# Mutational analysis of a nanobody designed against a PemK/MazF toxin

The target is a bacterial PemK/MazF family toxin from a type II toxin-antitoxin system.

Target sequence: MTNFNFGDVVLLPFPFTNQTNTKQRPAVIISSQIYNITRPDVVVMAITSKQKQDADPLTLKLKNWEIAGLLKQSCIKPVMATIEKNIIVKKLGHLPPEDLQPLEHLIQKVLGNAN

Starting nanobody, numbered sequentially along the chain: QVQLVESGGGLVQAGGSLRLSCAASGRAFYLYNMGWFRQAQGKEREFVATIEWNGRSTYYTNSVKGRFTISRDDATNTVYLQMNSLKPEDTAIYYCAAQVVWDVDSVYKEEEYDYWGQGTQVTVSS

This is the structural model for those sequences.
């Protein structure tokens, strides 16, 4: 069984908000180590190459998408899902530290008890 | 992140056959849908054929169905277009194109393809 870690970049067979099962979507694992080793699922955030967001505070443009295993310029969207491990097609790579710190901040912006 | 080089073009008489090849260099060939487009002199570039990354689905423009066959060989990172029963109307520059498998809305639209070769000329004489 393949272990998944926070910051891993993976390829999934279906979109987060669309019911077509033929399309592939990249995503980043945001669930913790204890979650990932004890459960049959992981939590992910969607990655896209089609959205340009000049002033969107909830979208993170990846600085090192190529090192992370992506094949074109990409950003992380504030769209989360719980995904069964067995539908993950492939692990593409892992985010380098320069993108991990902003990702951790993005997660805190999206989740939590707002004031 | 992939470079594409076409070969196999040339001059052929109507009714003849040609096999185009597209050699891809770079990583992760298995994560691309691969296609052929063509552009006749004075016309816009048009879709010809695409084969999906997993090899299971192929798509053709209507005018080439039954005559052209697209295939891929992931061991050599190569895409082929077998063109049979060629007609003068098939005369064009043929371009190989690669489409990253995610965030795809259409295999038919050239703006959905991320990487392109420089093209190879096919000329079909009467």
């Amino acid at each position: 069984m393949t272990n998944f870690n926070f910051g891993d970049v993976v390829l999934l067979p279906f979109p987060f908000t669309n019911q077509t099962n033929t399309k592939q979507r990249p995503a980043v694992i945001i669930s913790s180590q204890i979650y990932n080793i004890t459960r049959p699922d992981v939590v992910v955030m969607a990655i896209t190459s089609k959205q340009k967001q000049d002033a969107d505070p909830l979208t993170l443009k990846l600085k090192n998408w190529e090192i992370a295993g992506l094949l074109k310029q990409s950003c992380i969207k504030p769209v989360m899902a719980t995904i069964e491990k067995n539908i993950i097609v492939k692990k593409l790579g892992h985010l380098p530290p320069e993108d991990l710190q902003p990702l951790e901040h993005l997660i805190q912006k999206v989740l939590g008890n707002a004031n | 992140q992939v470079q594409l080089v076409e070969s196999g073009g040339g001059l052929v008489q109507a009714g003849g056959s040609l096999r185009l090849s597209c050699a891809a260099s770079g990583r992760a060939f298995y994560l691309y849908n691969m296609g052929w487009f063509r552009q006749a002199q004075g016309k816009e570039r048009e879709f010809v054929a695409t084969i999906e990354w997993n090899g299971r689905s192929t798509y053709y423009t209507n005018s080439v169905k039954g005559r052209f066959t697209i295939s891929r060989d992931d061991a050599t990172n190569t895409v082929y277009l077998q063109m049979n029963s060629l007609k003068p109307e098939d005369t064009a520059i043929y371009y190989c194109a690669a489409q990253v498998v995610w965030d795809v809305d259409s295999v038919y639209k050239e703006e959905e393809y991320d990487y392109w070769g420089q093209g190879t000329q096919v000329t079909v004489s009467s």

All structures and binding effects described here are computed predictions, not measurements.

## 1. Alanine in place of Val104

In the modelled complex, alanine in place of Val104 in the binder's CDR3 is an affinity-reducing mutation. Valine only grazes target Lys23 and Lys50, and alanine makes no lasting contact. Binder Val101 also loses its packing on target Gln24, and binder Glu112 its salt bridge to target Lys50, suggesting that Val104 helps shape the loop. The starting design remains the current lead.

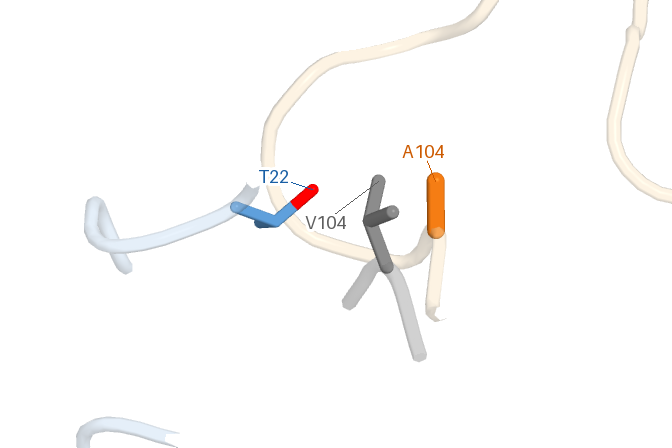
Alanine (orange) in place of binder Val104 (gray), with target Thr22 (blue). These views use one predicted model apiece and draw its polar contacts as dashes; the text counts only contacts that most of the models share.

## 2. Leucine in place of Asp103

The variant with leucine in place of Asp103 in CDR3 has lower predicted affinity than the current lead. Aspartate forms a salt bridge with target Arg25 and hydrogen bonds with target Ser49 and Lys50. Leucine trades these for a backbone hydrogen bond to target Gln24 and packing on Arg25 and Pro26, while binder Asp105 loses its salt bridge to target Lys50. Hydrophobic packing appears to be a poor substitute for this polar network.

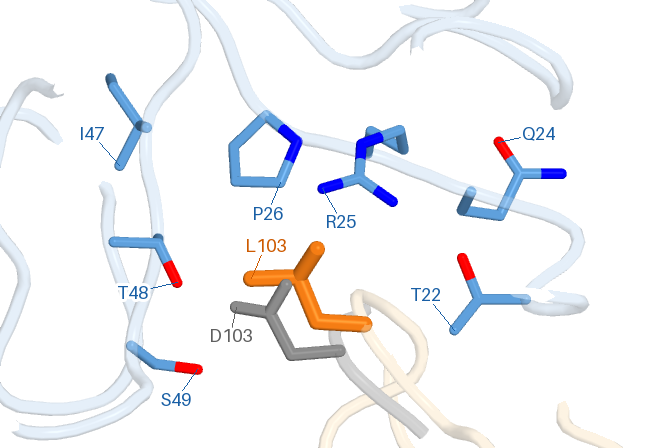
Leucine in place of binder Asp103, with target residues including Gln24, Arg25, Pro26 and Ser49.

## 3. Serine in place of Val101

With serine in place of Val101 in CDR3, the predicted association seems to hold. Packing against target Gln24 gives way to a hydrogen bond with the same residue, and binder Trp102 loses contact with target Leu70. The gain and losses may roughly cancel, and the mutation is not carried forward.

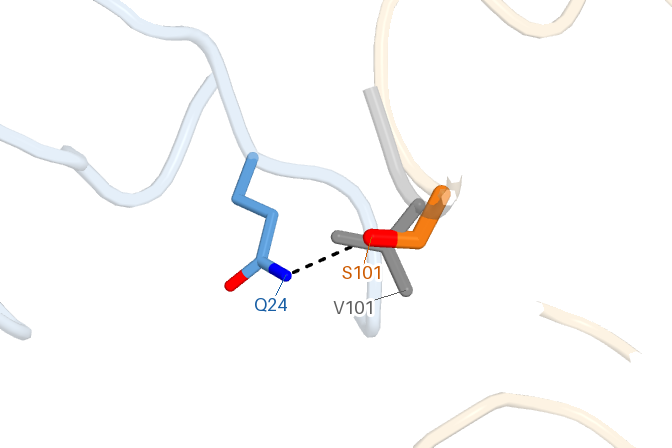
Serine in place of binder Val101, with target Gln24.

## 4. Isoleucine in place of Leu31

If isoleucine is put in place of Leu31 in CDR1, binding is expected to be much poorer. Leucine rests against target Leu71, whereas the variant cannot be placed reliably on the target. Isoleucine branches closer to the backbone and may fit badly here, but there are no dependable contacts to confirm this.

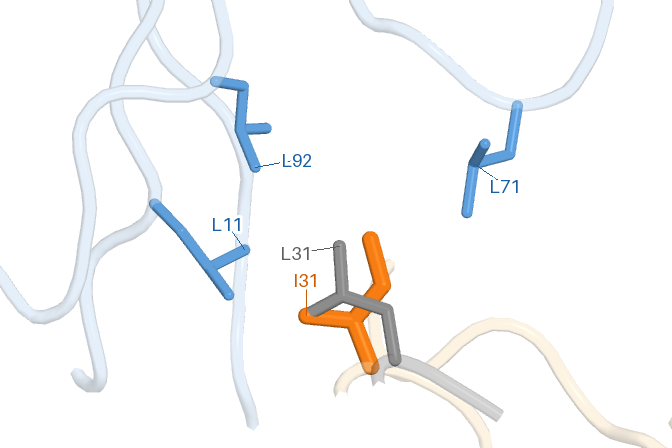
Isoleucine in place of binder Leu31, with target Leu11, Leu71 and Leu92.

## 5. Asparagine in place of Asp103

For asparagine in place of Asp103 in CDR3, the computed call is worse binding. The amide preserves packing on target Thr48 and Lys50 and the hydrogen bonds involving backbone atoms. It loses the salt bridge to target Arg25 and the bond to the Ser49 side chain. Because the two residues are nearly the same size, the result points to the charged carboxylate as the useful feature.

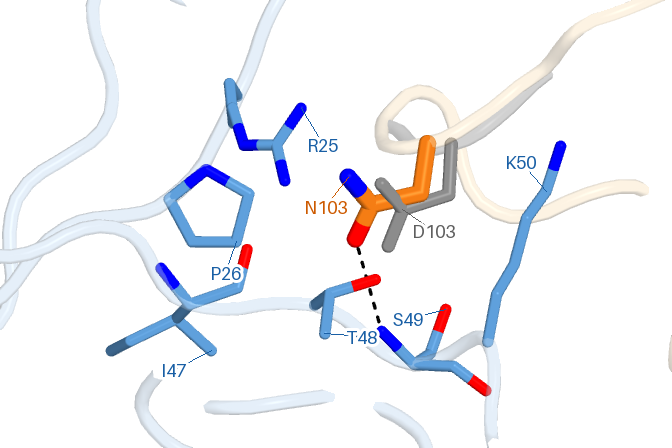
Asparagine in place of binder Asp103, with target residues including Arg25, Thr48, Ser49 and Lys50.

## 6. Valine in place of Arg27 and asparagine in place of Asp114

Valine in place of Arg27 in CDR1, together with asparagine in place of Asp114 in CDR3, is predicted to be an affinity-reducing change. Valine lacks the hydrogen bond from arginine to the backbone of target Glu66. Asparagine only brushes target Lys72, where aspartate packs and forms a salt bridge. A new backbone hydrogen bond from binder Trp102 to that lysine apparently does not compensate, and the loss cannot be assigned to either mutation alone.

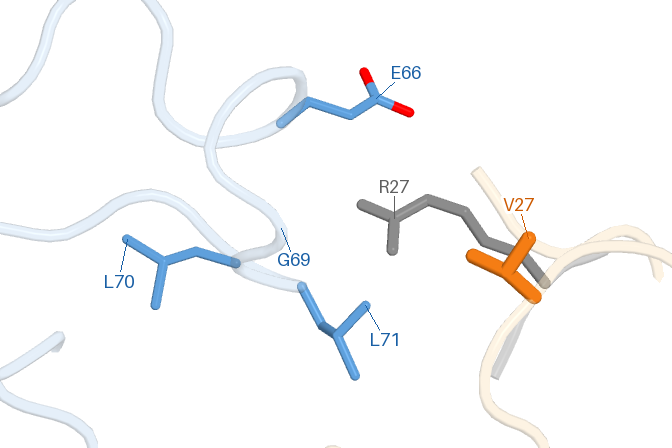
Valine in place of binder Arg27, with target Glu66, Gly69, Leu70 and Leu71.

## 7. Threonine in place of Asp103

The variant with threonine in place of Asp103 in CDR3 has far lower predicted affinity than the current lead. It yields no trustworthy bound arrangement, so its contacts are unknown. A short, branched, neutral side chain plausibly cannot reproduce the bonds that aspartate makes with target Arg25 and Ser49.

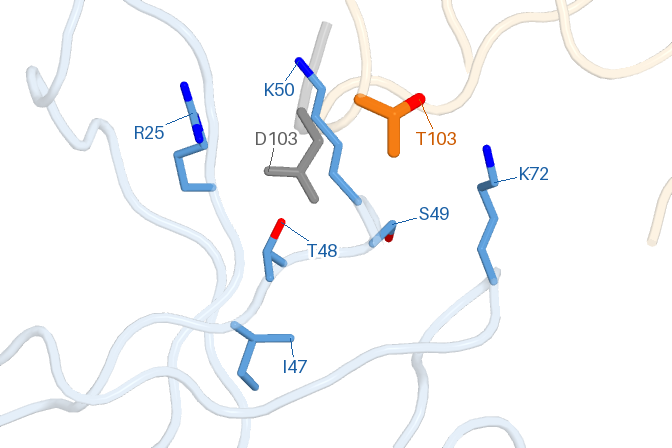
Threonine in place of binder Asp103, with target residues including Arg25, Thr48, Ser49 and Lys50.

## 8. Glutamate in place of Tyr30

With glutamate in place of Tyr30 in CDR1, the modelled association seems to improve. Tyrosine simply lies against target Lys90, whereas glutamate forms a salt bridge with it. A complementary charge appears to suit this lysine better than an aromatic ring does. This variant becomes the current lead.

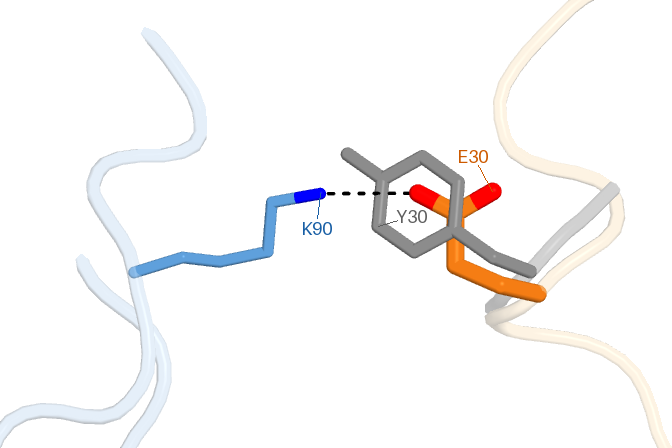
Glutamate in place of binder Tyr30, with target Lys90.

## 9. Asparagine in place of Tyr32

If asparagine is put in place of Tyr32 in CDR1, predicted binding is much poorer. Tyrosine packs against target Leu71, which the smaller, polar asparagine scarcely reaches. Covering this hydrophobic loop residue is probably an important job of CDR1.

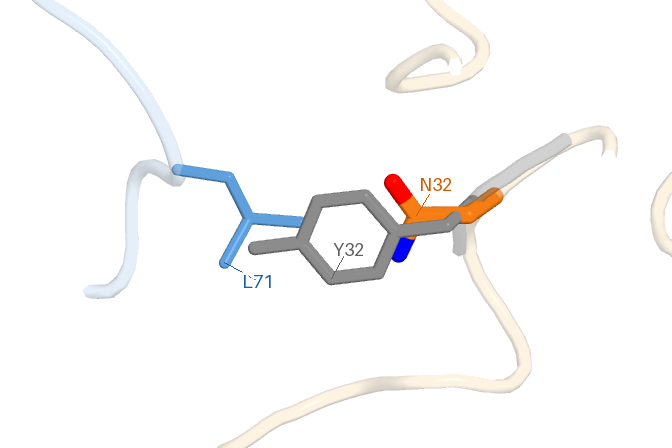
Asparagine in place of binder Tyr32, with target Leu71.

## 10. Tyrosine in place of Asp105

For tyrosine in place of Asp105 in CDR3, the prediction is essentially no difference in binding. The salt bridge to target Lys50 is exchanged for packing on that lysine and target Thr20. Binder Asp103 and Val104 gain backbone hydrogen bonds to target Thr22 and Asn21, respectively, while binder Trp102 loses contact with target Leu70. These changes seem to balance, and the current lead keeps Asp105.

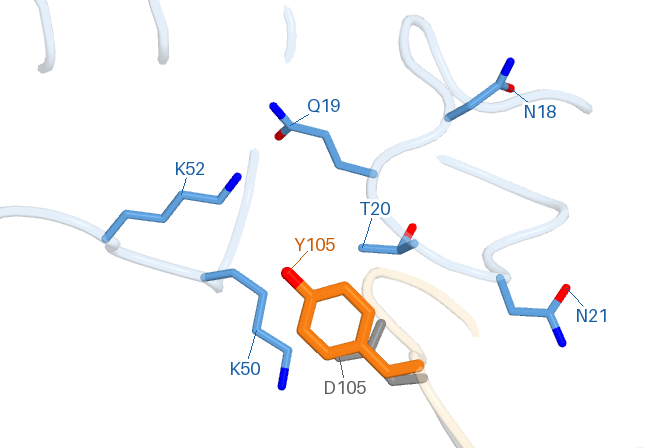
Tyrosine in place of binder Asp105, with target residues including Thr20, Asn21 and Lys50.

## 11. Threonine in place of Arg27 and aspartate in place of Glu112

In the computed complex, threonine in place of Arg27 in CDR1 combined with aspartate in place of Glu112 in CDR3 is an affinity-reducing change. The arginine's hydrogen bond to the target Glu66 backbone disappears, as does the glutamate's salt bridge to target Lys50. Both replacements may be too short to hold a contact, although their effects cannot be separated.

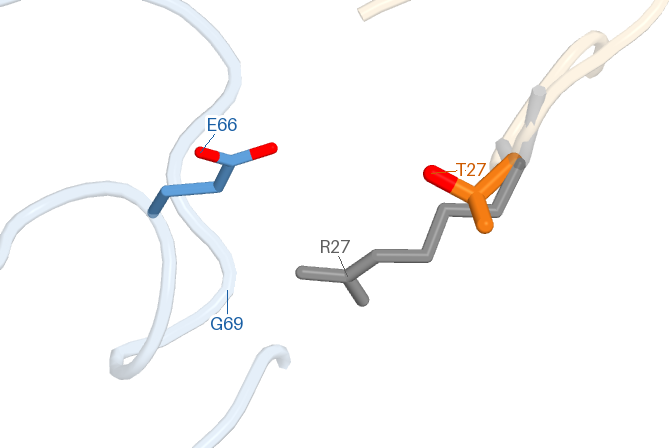
Threonine in place of binder Arg27, with target Glu66 and Gly69.

## 12. Threonine in place of Trp102

Against the current lead, the variant with threonine in place of Trp102 in CDR3 has far lower predicted affinity. Tryptophan spans a hydrophobic patch formed by target Leu11, Pro26, Leu70, Leu71 and Leu92. Threonine reaches only Pro26, which suggests that the large indole ring anchors the interface.

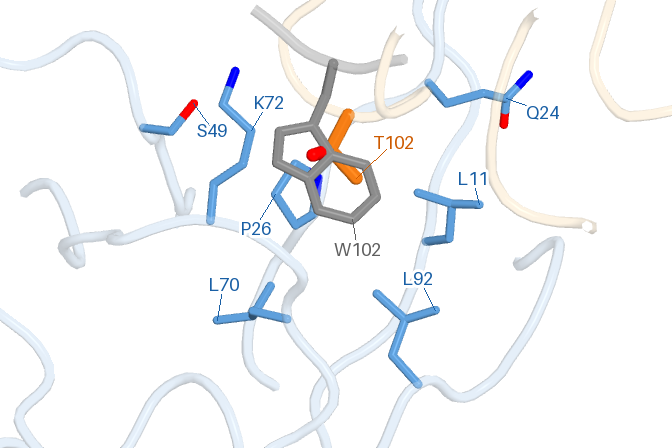
Threonine in place of binder Trp102, with target residues including Leu11, Pro26, Leu70 and Leu92.

## 13. Serine in place of Arg56 and glutamate in place of Asp103

With serine in place of Arg56 in CDR2 and glutamate in place of Asp103 in CDR3, the predicted association seems to improve. Neither residue at binder position 56 engages the target consistently. Glutamate keeps the salt bridge to target Arg25 and the hydrogen bonds to Ser49. It gives up a backbone bond to target Lys50 but gains one to Gln24, and adds packing and a hydrogen bond at target Thr48. Binder Trp102 also gains packing on target Gln24.

The same charge with longer reach is a plausible explanation, but neither mutation is tested alone. Both are carried into the current lead.

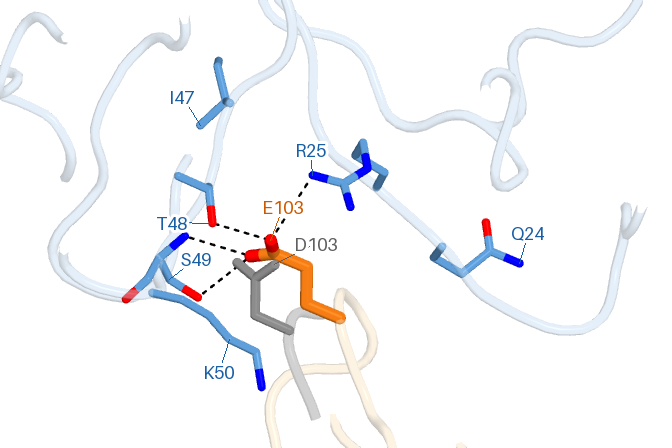
Glutamate in place of binder Asp103, with target residues including Gln24, Arg25, Thr48 and Ser49.

## 14. Threonine in place of Val101

If threonine is put in place of Val101 in CDR3, binding is expected to be poorer. In the current lead, valine lightly touches target Leu11 and Gln24. Threonine hydrogen-bonds to Gln24 and, through its backbone, to target Thr22. However, binder Trp53 and Glu103 lose their contacts with target Gln24, and binder Trp102 loses target Leu70. The new bonds may come at the cost of displacing neighbouring residues.

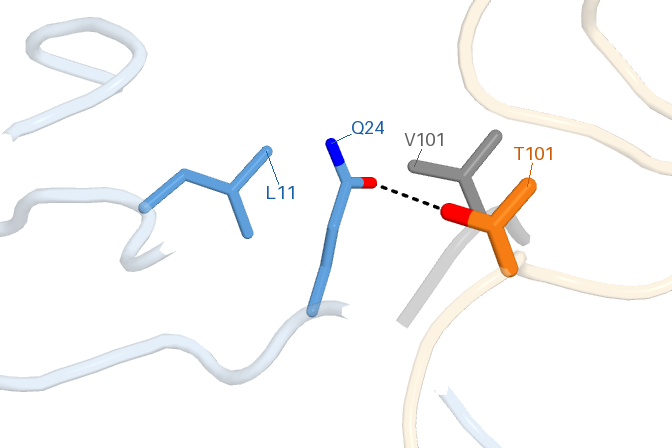
Threonine in place of binder Val101, with target Leu11 and Gln24.

## 15. Tyrosine in place of Trp102 and isoleucine in place of Val104

For tyrosine in place of Trp102 with isoleucine in place of Val104, both in CDR3, the computed call is worse binding. Tyrosine gains contact with target Arg25 and a hydrogen bond to the Leu71 backbone, but no longer packs against target Leu70, Leu71 or Leu92. Isoleucine retains valine's backbone hydrogen bond to target Lys23. Reduced hydrophobic coverage is the likelier cause, though isoleucine may contribute.

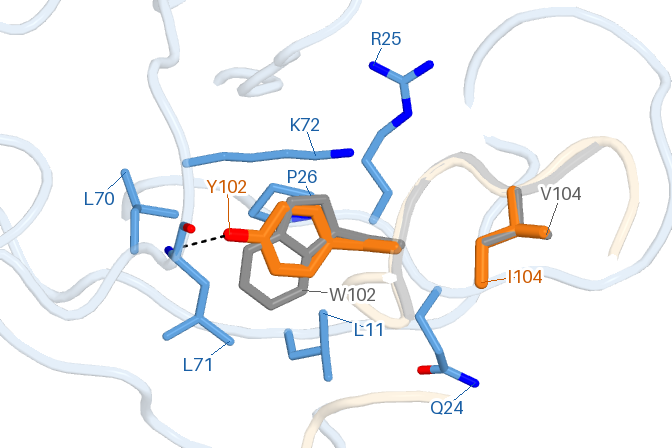
Tyrosine in place of binder Trp102 and isoleucine in place of binder Val104, with target residues including Leu11, Arg25, Leu70 and Leu71.

## Final design and target preferences

The best design carries glutamate in place of Tyr30, serine in place of Arg56 and glutamate in place of Asp103. It is predicted to bind far better than the starting nanobody, with moderate confidence in the modelled interface.

Final sequence: QVQLVESGGGLVQAGGSLRLSCAASGRAFELYNMGWFRQAQGKEREFVATIEWNGSSTYYTNSVKGRFTISRDDATNTVYLQMNSLKPEDTAIYYCAAQVVWEVDSVYKEEEYDYWGQGTQVTVSS

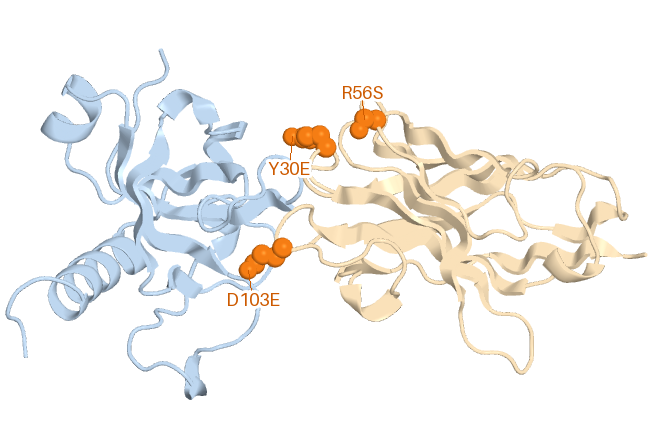
The final complex, with the target in pale blue, the binder in pale orange and the mutated side chains as orange spheres.

The predictions favor a binder that covers the target's leucine-rich surface, with tryptophan at binder position 102 and with binder Leu31 and Tyr32 against target Leu71. They also favor acidic side chains facing the nearby basic residues. Binder position 103 does best with a carboxylate for target Arg25 and Ser49, supplied by glutamate in the best design. Glutamate is also preferred to tyrosine at position 30, although its salt bridge to target Lys90 is not among the final model's contacts. At position 105, tyrosine serves about as well as aspartate.

On the evidence of paired mutations, the predictions support keeping binder Arg27, Glu112 and Asp114. They disfavor smaller side chains at binder positions 32, 102 and 104, isoleucine at 31 and neutral residues at 103. At 101, serine is tolerated but threonine is best avoided, as an added hydrogen bond seems to offer little when surrounding contacts are lost.